User: How can a small helical binder grip a β-sheet face where exposed nonpolar side chains lie among charged ones? The target is a DUF306 domain-containing protein from Lunatimonas.

Target sequence: MTKKITVALLALGLLAYACQPDQDPPQIQSLAHTEWEVTGYLTASASAMHSSPIRYKLAFLSDSTFLLKLDANVLTGKFAYGSDGSFQILETKKTKDCCDNEYALEMEVIFKSATEFIIRQDRSTLMGDGELYLRRK

Starting 68-residue minibinder: DDEKIKIAKELIEEFKDDEDALLETLVYVAKNFDDEDFDKVKEIIREIFGDNADEVIEKLEYIRRVLQ

Computed backbone of the complex, before any changes:
């Protein structure tokens, strides 16, 4: 019977998790006037990150308005962000130019699906039907 | 050219109180106008918005930089 060993291993795992340094940066109160670069994404089914081939830029123009630069097109729209990290895209409009590449189209899908924005000093993540990785400029 | 600038002025005047439509117009200007025409649009914004123009011009210039 190894039940004591199993409980000890679970307790050690819980202690290691609970003993993590309190290093998570505070969530910022407002995204307004912040600018971000897309560094990569992970789809829900993928096991490895897809690194960004170019510098796709995401700008939050105000507390409710964003701009995402694709290859040929610009996506603009409305968002909501809470200090708890909750995030939602409310409306989008896109210019009608040819052509965005497949990477940018998938990036847009993941961006539109986001429900949480986890902000860290060196890498931040929009979480949804995948993960979009961002670096603050 | 003069026609493009005239249309931009008409749109900015029409949409000055419609944040979403104004943003679409500013994005179009920032994306498609050359430096000379872009500067003319900034002057038009000063004419239309008066004392409130600086905020709109800052937004237009910021969008232009992001799109570069």
């Amino acid at each position: 019977m190894t039940k004591k060993i199993t409980v000890a291993l679970l307790a050690l795992g819980l202690l290691a998790y609970a003993c993590q340094p309190d290093q998570d940066p505070p969530q910022i109160q407002s995204l307004a006037h912040t600018e971000w670069e897309v560094t990569g994404y992970l789809t829900a089914s993928a096991s490895a990150m897809h690194s960004s081939p170019i510098r796709y830029k995401l700008a939050f123009l105000s507390d409710s308005t964003f701009l995402l630069k694709l290859d040929a097109n610009v996506l603009t729209g409305k968002f909501a962000y809470g200090s708890d990290g909750s995030f939602q895209i409310l409306e989008t409009k896109k210019t009608k130019d040819c052509c965005d590449n497949e990477y940018a189209l998938e990036m847009e899908v993941i961006f539109k699906s986001a429900t949480e924005f986890i902000i860290r000093q060196d890498r931040s993540t929009l979480m949804g039907d995948g993960e979009l990785y961002l670096r603050r400029k | 050219d003069d026609e493009k600038i005239k249309i931009a002025k008409e749109l900015i005047e029409e949409f000055k109180d419609d944040e979403d439509a104004l943003l679409e117009t500013l994005v179009y200007v920032a994306k498609n106008f050359d430096d000379e025409d872009f500067d003319k649009v900034k002057e038009i914004i000063r004419e239309i918005f008066g004392d409130n123009a600086d905020e709109v011009i800052e937004k237009l210039e910021y969008i232009r930089r992001v799109l570069q």

Expert: It has to shield the nonpolar patch from water while accommodating the surrounding charges. Binder helices 2 and 4 cover target Ala59, Leu61, Leu67 and Val74, with salt bridges to target Glu35, Lys78, Lys93 and Asp97. All structures and effects on binding here are computed predictions, not measurements.

User: The first round is p.Lys31Met/p.Arg65Asn. Binder Lys31 pairs with target Asp97, hydrogen-bonds to the Ala72 backbone and touches Val74, while binder Arg65 pairs with target Glu35. Is this variant a stronger binder than the start?

Expert: No, it is predicted to be weaker. Met31 keeps only target Val74, and Asn65 has no lasting partner. Losing the salt bridges and hydrogen bond probably explains the drop, though neither swap can be blamed alone.

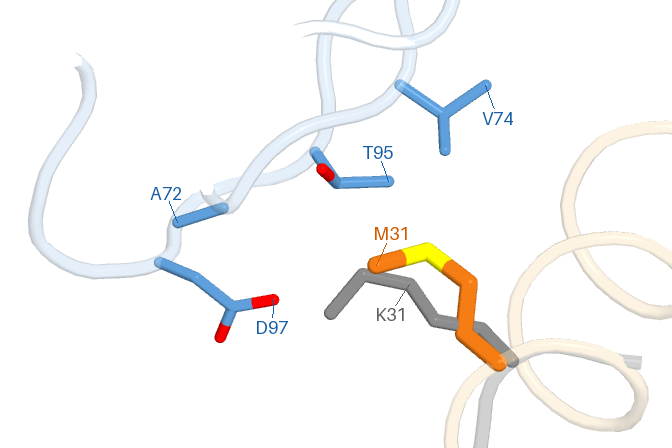
The p.Lys31Met swap beside target Ala72, Val74 and Asp97, with the old side chain gray, the new one orange and target residues blue. In every panel, a dashed line is a polar contact in that particular model; the text goes by what most predictions agree on, which may be fewer bonds.

User: Binder Glu19 grazes target Thr65 and Lys78, and binder Tyr62 rests on target Ala59 and Leu61. If we make p.Glu19Ile/p.Tyr62Leu, do we lose affinity?

Expert: Yes, predicted affinity falls. Ile19 makes no stable contact, while Leu62 meets target His33, Glu35, Ala59 and Leu61. Binder Val66 shifts from target Ala59 to Leu67, and helix 2 loses some packing against target Lys93 and Val74, which may outweigh the gains.

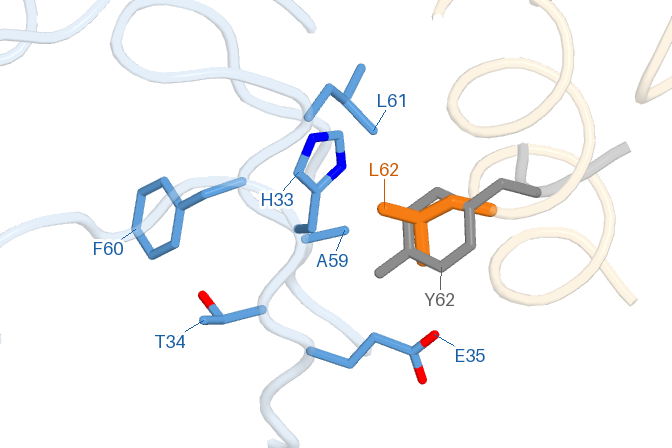
The p.Tyr62Leu swap near target His33, Glu35, Ala59 and Leu61.

User: On helix 4, binder Ile63 touches target Leu67, and the binder's own Leu67 lies against target Lys69 and Val74. Would p.Ile63Gln/p.Leu67Asp be expected to raise or lower binding?

Expert: Lower it sharply, most likely. The binder can no longer be placed reliably. Glutamine and especially aspartate are costly to remove from water, so they probably suit this nonpolar patch poorly.

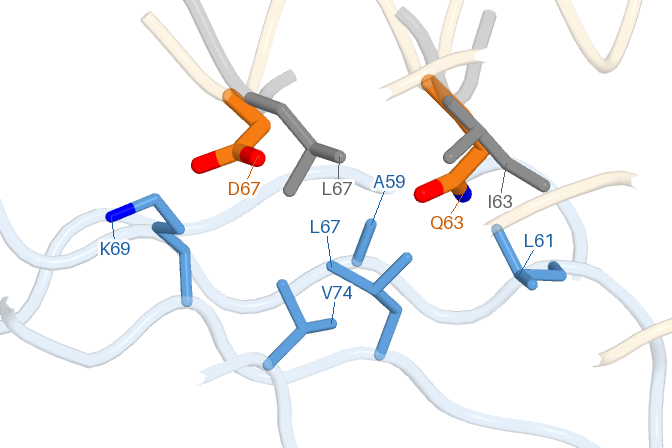
The p.Ile63Gln/p.Leu67Asp variant laid onto the earlier design's pose, near target Leu67, Lys69 and Val74.

User: Binder Val27, on helix 2, sits against target Val74. Is p.Val27Phe a stronger binder?

Expert: No, it is predicted to be far weaker, with no trustworthy bound arrangement. The ring is probably too bulky for a space that accommodates valine.

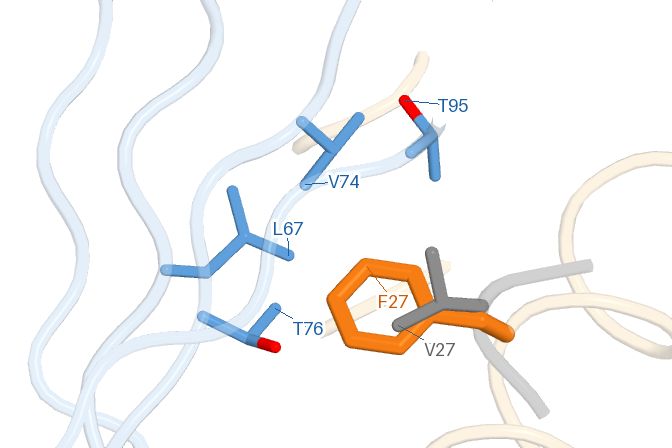
The p.Val27Phe swap among target Leu67, Val74 and Thr76.

User: If we make p.Ile63Met alone, changing the isoleucine that touches target Leu67, do we lose affinity?

Expert: Yes, computed affinity falls steeply, and the docking becomes uncertain. Methionine is also nonpolar, which suggests that isoleucine's compact, branched shape matters here.

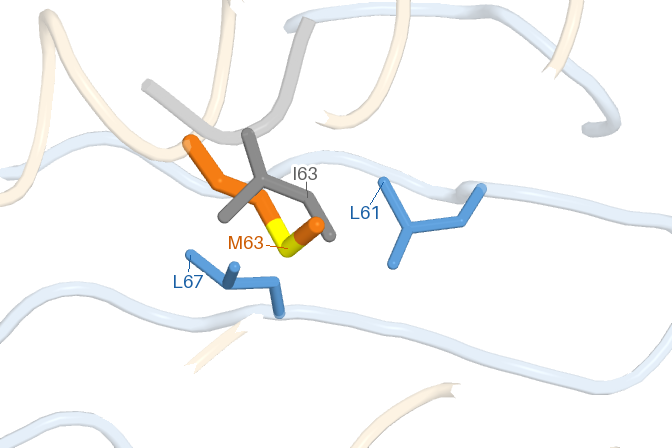
The p.Ile63Met swap beside target Leu61 and Leu67.

User: Neither binder Phe49, on helix 3, nor Lys59, on helix 4, consistently touches the target. Would p.Phe49Gln/p.Lys59Leu be expected to raise or lower binding?

Expert: Raise it, most likely, and both swaps carry forward into the best design so far. Leu59 now packs against target Leu61, while Gln49 stays off the interface. Covering more of that nonpolar side chain is the plausible benefit, although this round cannot separate the two swaps.

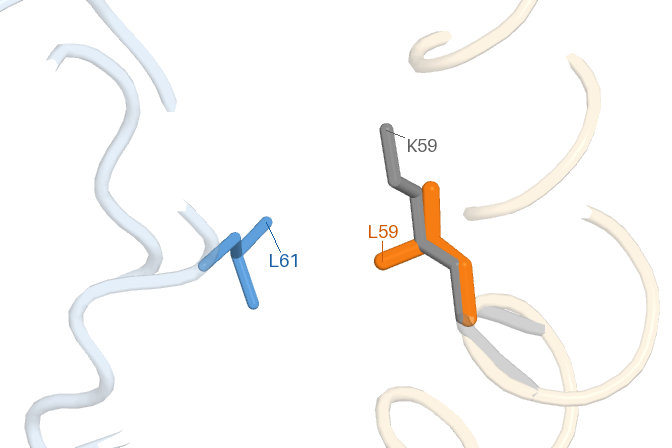
The p.Lys59Leu swap next to target Leu61.

User: With binder Leu59 now on target Leu61, is p.Leu59Phe stronger than the best design so far?

Expert: No, it is modelled as much weaker. Phe59 still reaches target Leu61, but binder Leu23 loses its contact there. The larger ring may crowd out a neighbour sharing the same target residue.

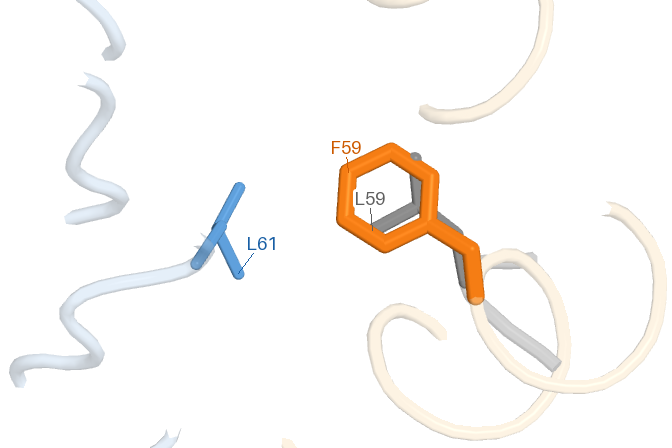
The p.Leu59Phe swap next to target Leu61.

User: Binder Glu19 now has no regular partner, and Tyr62 still covers target Ala59 and Leu61. If we make p.Glu19His/p.Tyr62Ala, do we lose affinity?

Expert: Yes, a large loss is predicted. His19 finds no partner, Ala62 only brushes target Glu35, and binder Leu23 leaves target Leu61. Binder Ile63 gains target Leu61, and binder Val66 gains target Glu35 and Leu67. These apparently cannot replace the missing ring, though His19 may share the blame.

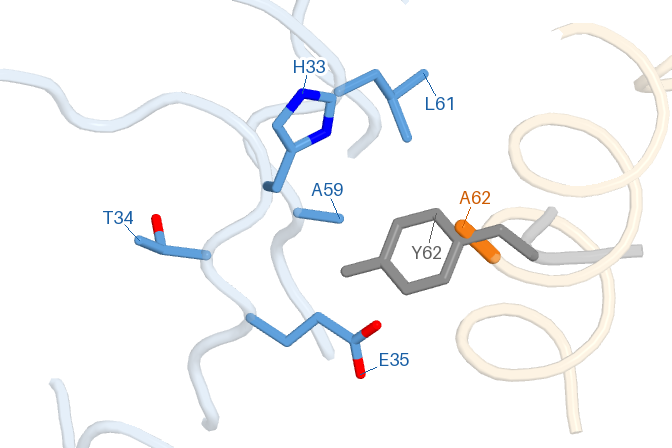
The p.Tyr62Ala swap near target Glu35, Ala59 and Leu61.

User: Binder Glu24, on helix 2, lies along target Lys93 and forms a salt bridge with it. Would p.Glu24Gln be expected to raise or lower binding?

Expert: Neither; it would likely leave binding unchanged, so Glu24 stays. Gln24 keeps the packing against target Lys93 and hydrogen-bonds to target Thr76, perhaps offsetting the lost charge pair.

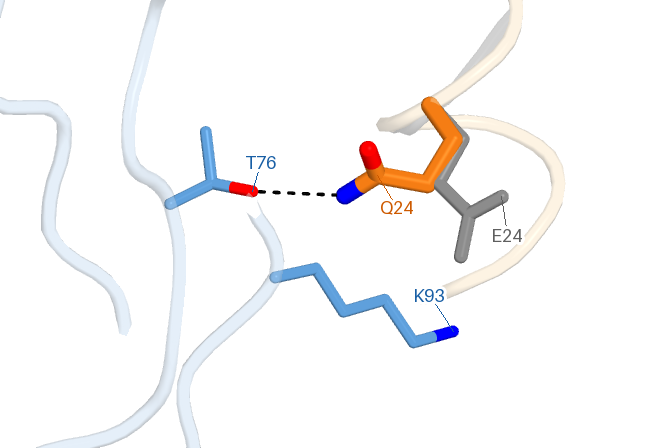
The p.Glu24Gln swap beside target Thr76 and Lys93.

User: Binder Leu23 contacts target Leu61 and Thr76, and binder Ile63 contacts target Leu67. Is p.Leu23Gln/p.Ile63Trp a stronger binder?

Expert: No, the prediction is far weaker, with no dependable placement on the target. Glutamine brings polarity to the nonpolar patch and tryptophan adds considerable bulk, so either could disrupt the fit.

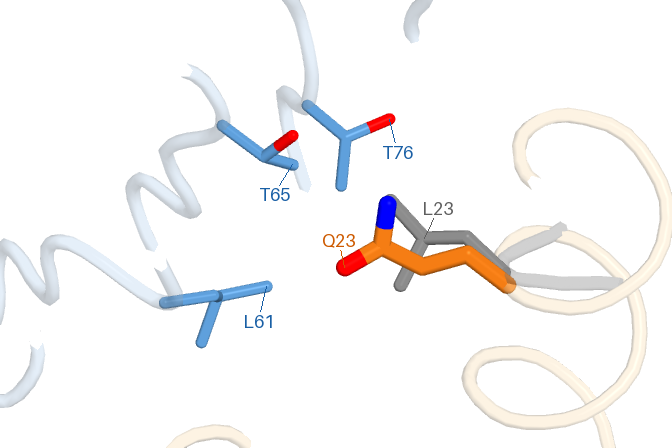
The p.Leu23Gln swap, with the variant laid onto the earlier design's pose, near target Leu61, Thr65 and Thr76.

User: The p.Glu19Gln/p.Leu59Ile round changes the binder's unpartnered glutamate and a leucine touching target Leu61. Do we lose affinity?

Expert: Yes, predicted affinity falls a long way. Neither new residue holds a target contact, although binder Tyr62 gains target Glu35 and binder Gln68 makes a backbone hydrogen bond to target Lys57. Isoleucine branches closer to the backbone than leucine, which may be why it misses target Leu61, but its effect is not isolated.

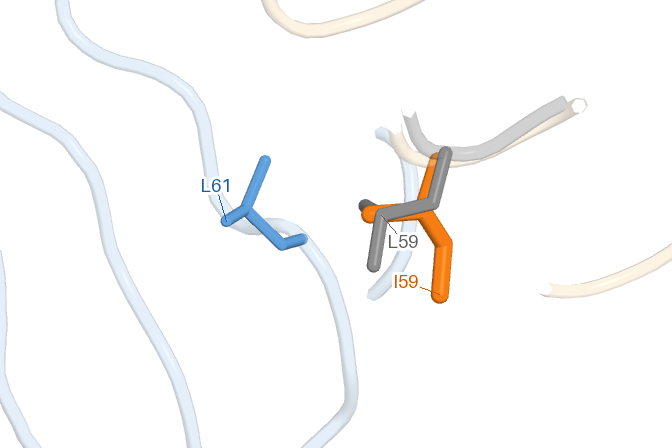
The p.Leu59Ile swap near target Leu61.

User: Binder Asp20, on helix 2, pairs with target Lys78 but sits near the like-charged target Glu91. Would p.Asp20Phe be expected to raise or lower binding?

Expert: Neither, most likely, and Asp20 is retained. Phe20 spreads over target Thr76, Gly77, Lys78 and Lys93. Binder Glu19 hydrogen-bonds to target Ser62, and both it and binder Leu23 reach target Thr65. The added contacts and relieved repulsion may roughly balance the lost salt bridge.

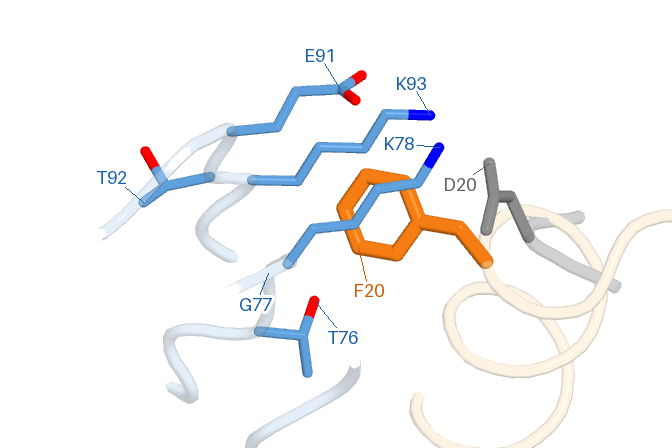
The p.Asp20Phe swap among target Thr76, Lys78, Glu91 and Lys93.

User: Binder Ile12, on helix 1, lies away from the interface. Is p.Ile12Val a stronger binder?

Expert: No, it is predicted to be equivalent and is not kept. Val12 also stays clear of the target, and the binder presumably tolerates one less carbon there.

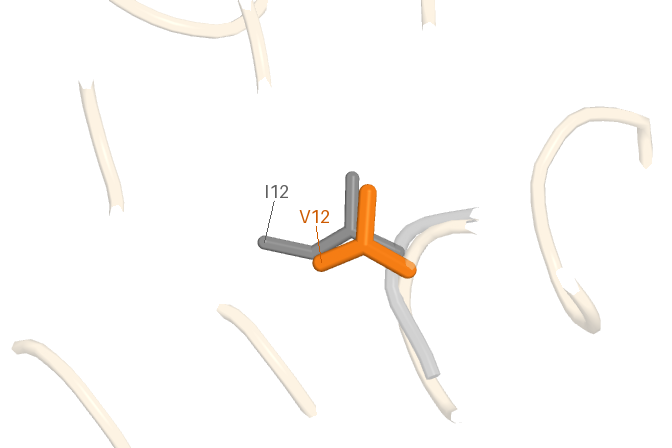
The p.Ile12Val swap, with no target residue close enough to draw.

User: Binder Leu67 rests against target Lys69 and Val74. If we make p.Leu67Trp, do we lose affinity?

Expert: Yes, modelled affinity drops greatly, and no convincing complex emerges. Tryptophan is probably too large. Together with the earlier variant carrying aspartate here, this suggests a need for a medium-sized nonpolar side chain.

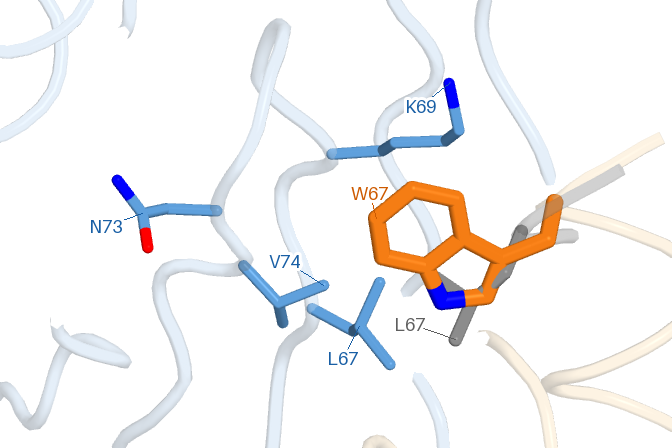
The binder's p.Leu67Trp swap beside target Leu67, Lys69 and Val74.

User: Would p.Tyr62Leu alone, replacing the ring over target Ala59 and Leu61, be expected to raise or lower binding?

Expert: Neither; predicted binding is about the same, so Tyr62 remains. Leu62 touches target Glu35 and Leu61, while binder Ile63 gains target Leu61 and binder Val66 gains target Leu67. Leucine seems large enough to substitute. The earlier loss with this swap could reflect its companion p.Glu19Ile or the different starting design.

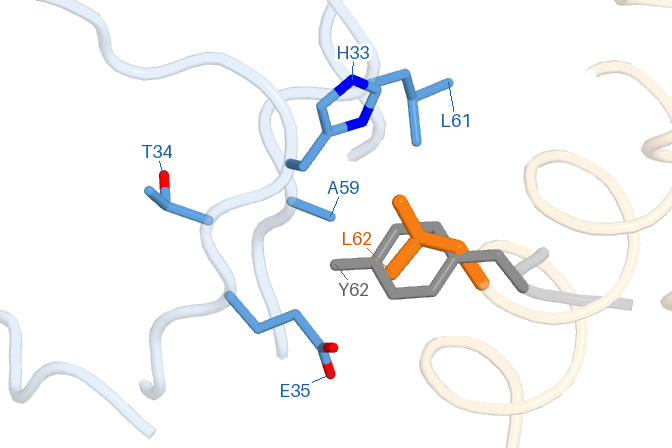
The p.Tyr62Leu swap beside target Glu35, Ala59 and Leu61.

User: The p.Tyr62Phe swap removes just the hydroxyl from that ring on target Ala59 and Leu61. Is this variant stronger than the best design so far?

Expert: Yes, it is predicted to be stronger and carries forward. Phe62 contacts target His33, Glu35, Ala59 and Leu61, while binder Ile63 gains target Leu61 and binder Val66 gains target Glu35. Without a hydroxyl to keep solvated, the ring may settle closer while covering more surface than leucine or alanine.

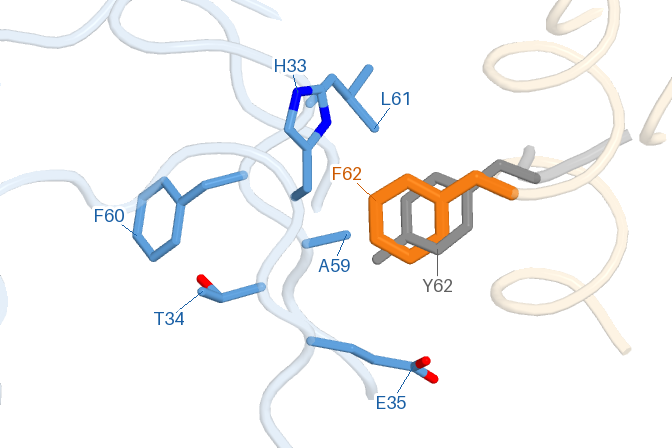
The p.Tyr62Phe swap among target His33, Glu35, Ala59 and Leu61.

User: Binder Phe15, on helix 1, and Val29, on helix 2, have no persistent target contacts. If we make p.Phe15Tyr/p.Val29Ala, do we lose affinity?

Expert: No, computed affinity is kept, but the swaps are not adopted. Neither new residue engages the target, which probably explains why little changes.

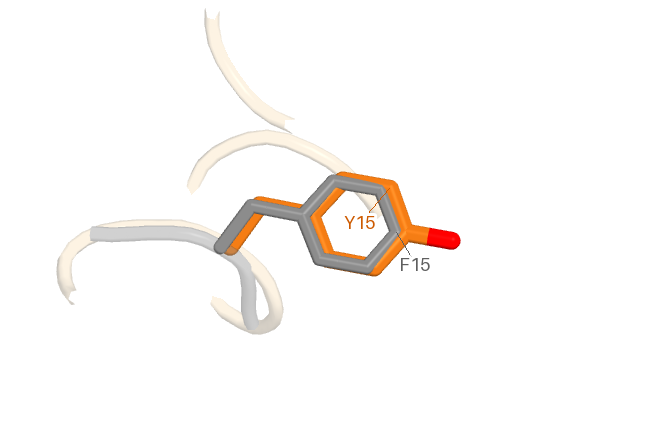
The p.Phe15Tyr swap, with no target residue near enough to show.

User: Which design is best overall, and what does this target want from a binder?

Expert: The best carries p.Phe49Gln/p.Lys59Leu/p.Tyr62Phe. It is predicted to bind far better than the start, with a confidently modelled interface.

Final sequence: DDEKIKIAKELIEEFKDDEDALLETLVYVAKNFDDEDFDKVKEIIREIQGDNADEVIELLEFIRRVLQ

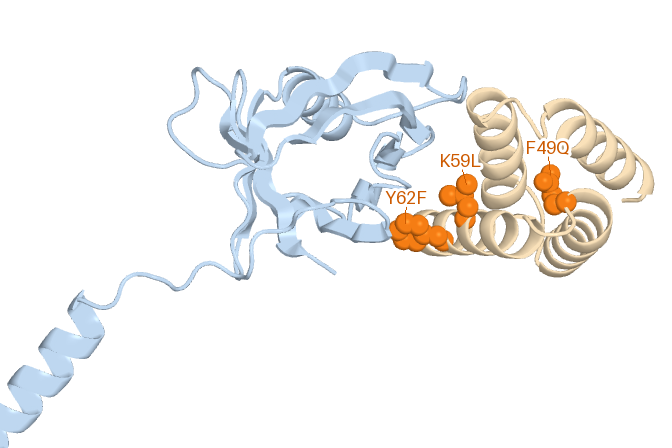
The whole final complex, with the target pale blue, the binder pale orange and side chains that differ from the start as orange spheres.

The predictions favor closely fitted nonpolar side chains at the centre. Binder Leu23, Leu59, Phe62 and Ile63 surround target Leu61, binder Val27 and Leu67 cover target Val74, and binder Val66 meets target Glu35, Lys57 and Ala59. Among the residues tried, they prefer valine at binder position 27, leucine at 23, 59 and 67, phenylalanine at 62 and isoleucine at 63.

At the rim, they favor keeping binder Lys31 and Arg65, although these were only changed together and only Lys31 retains its salt bridge in the final model. Binder positions 20 and 24 can trade salt bridges for other contacts without clear gain. The predictions argue against aromatic bulk at 27, 59 and 67 and methionine at 63. Less directly, the paired swaps warn against making the centre polar or shrinking position 62 to alanine.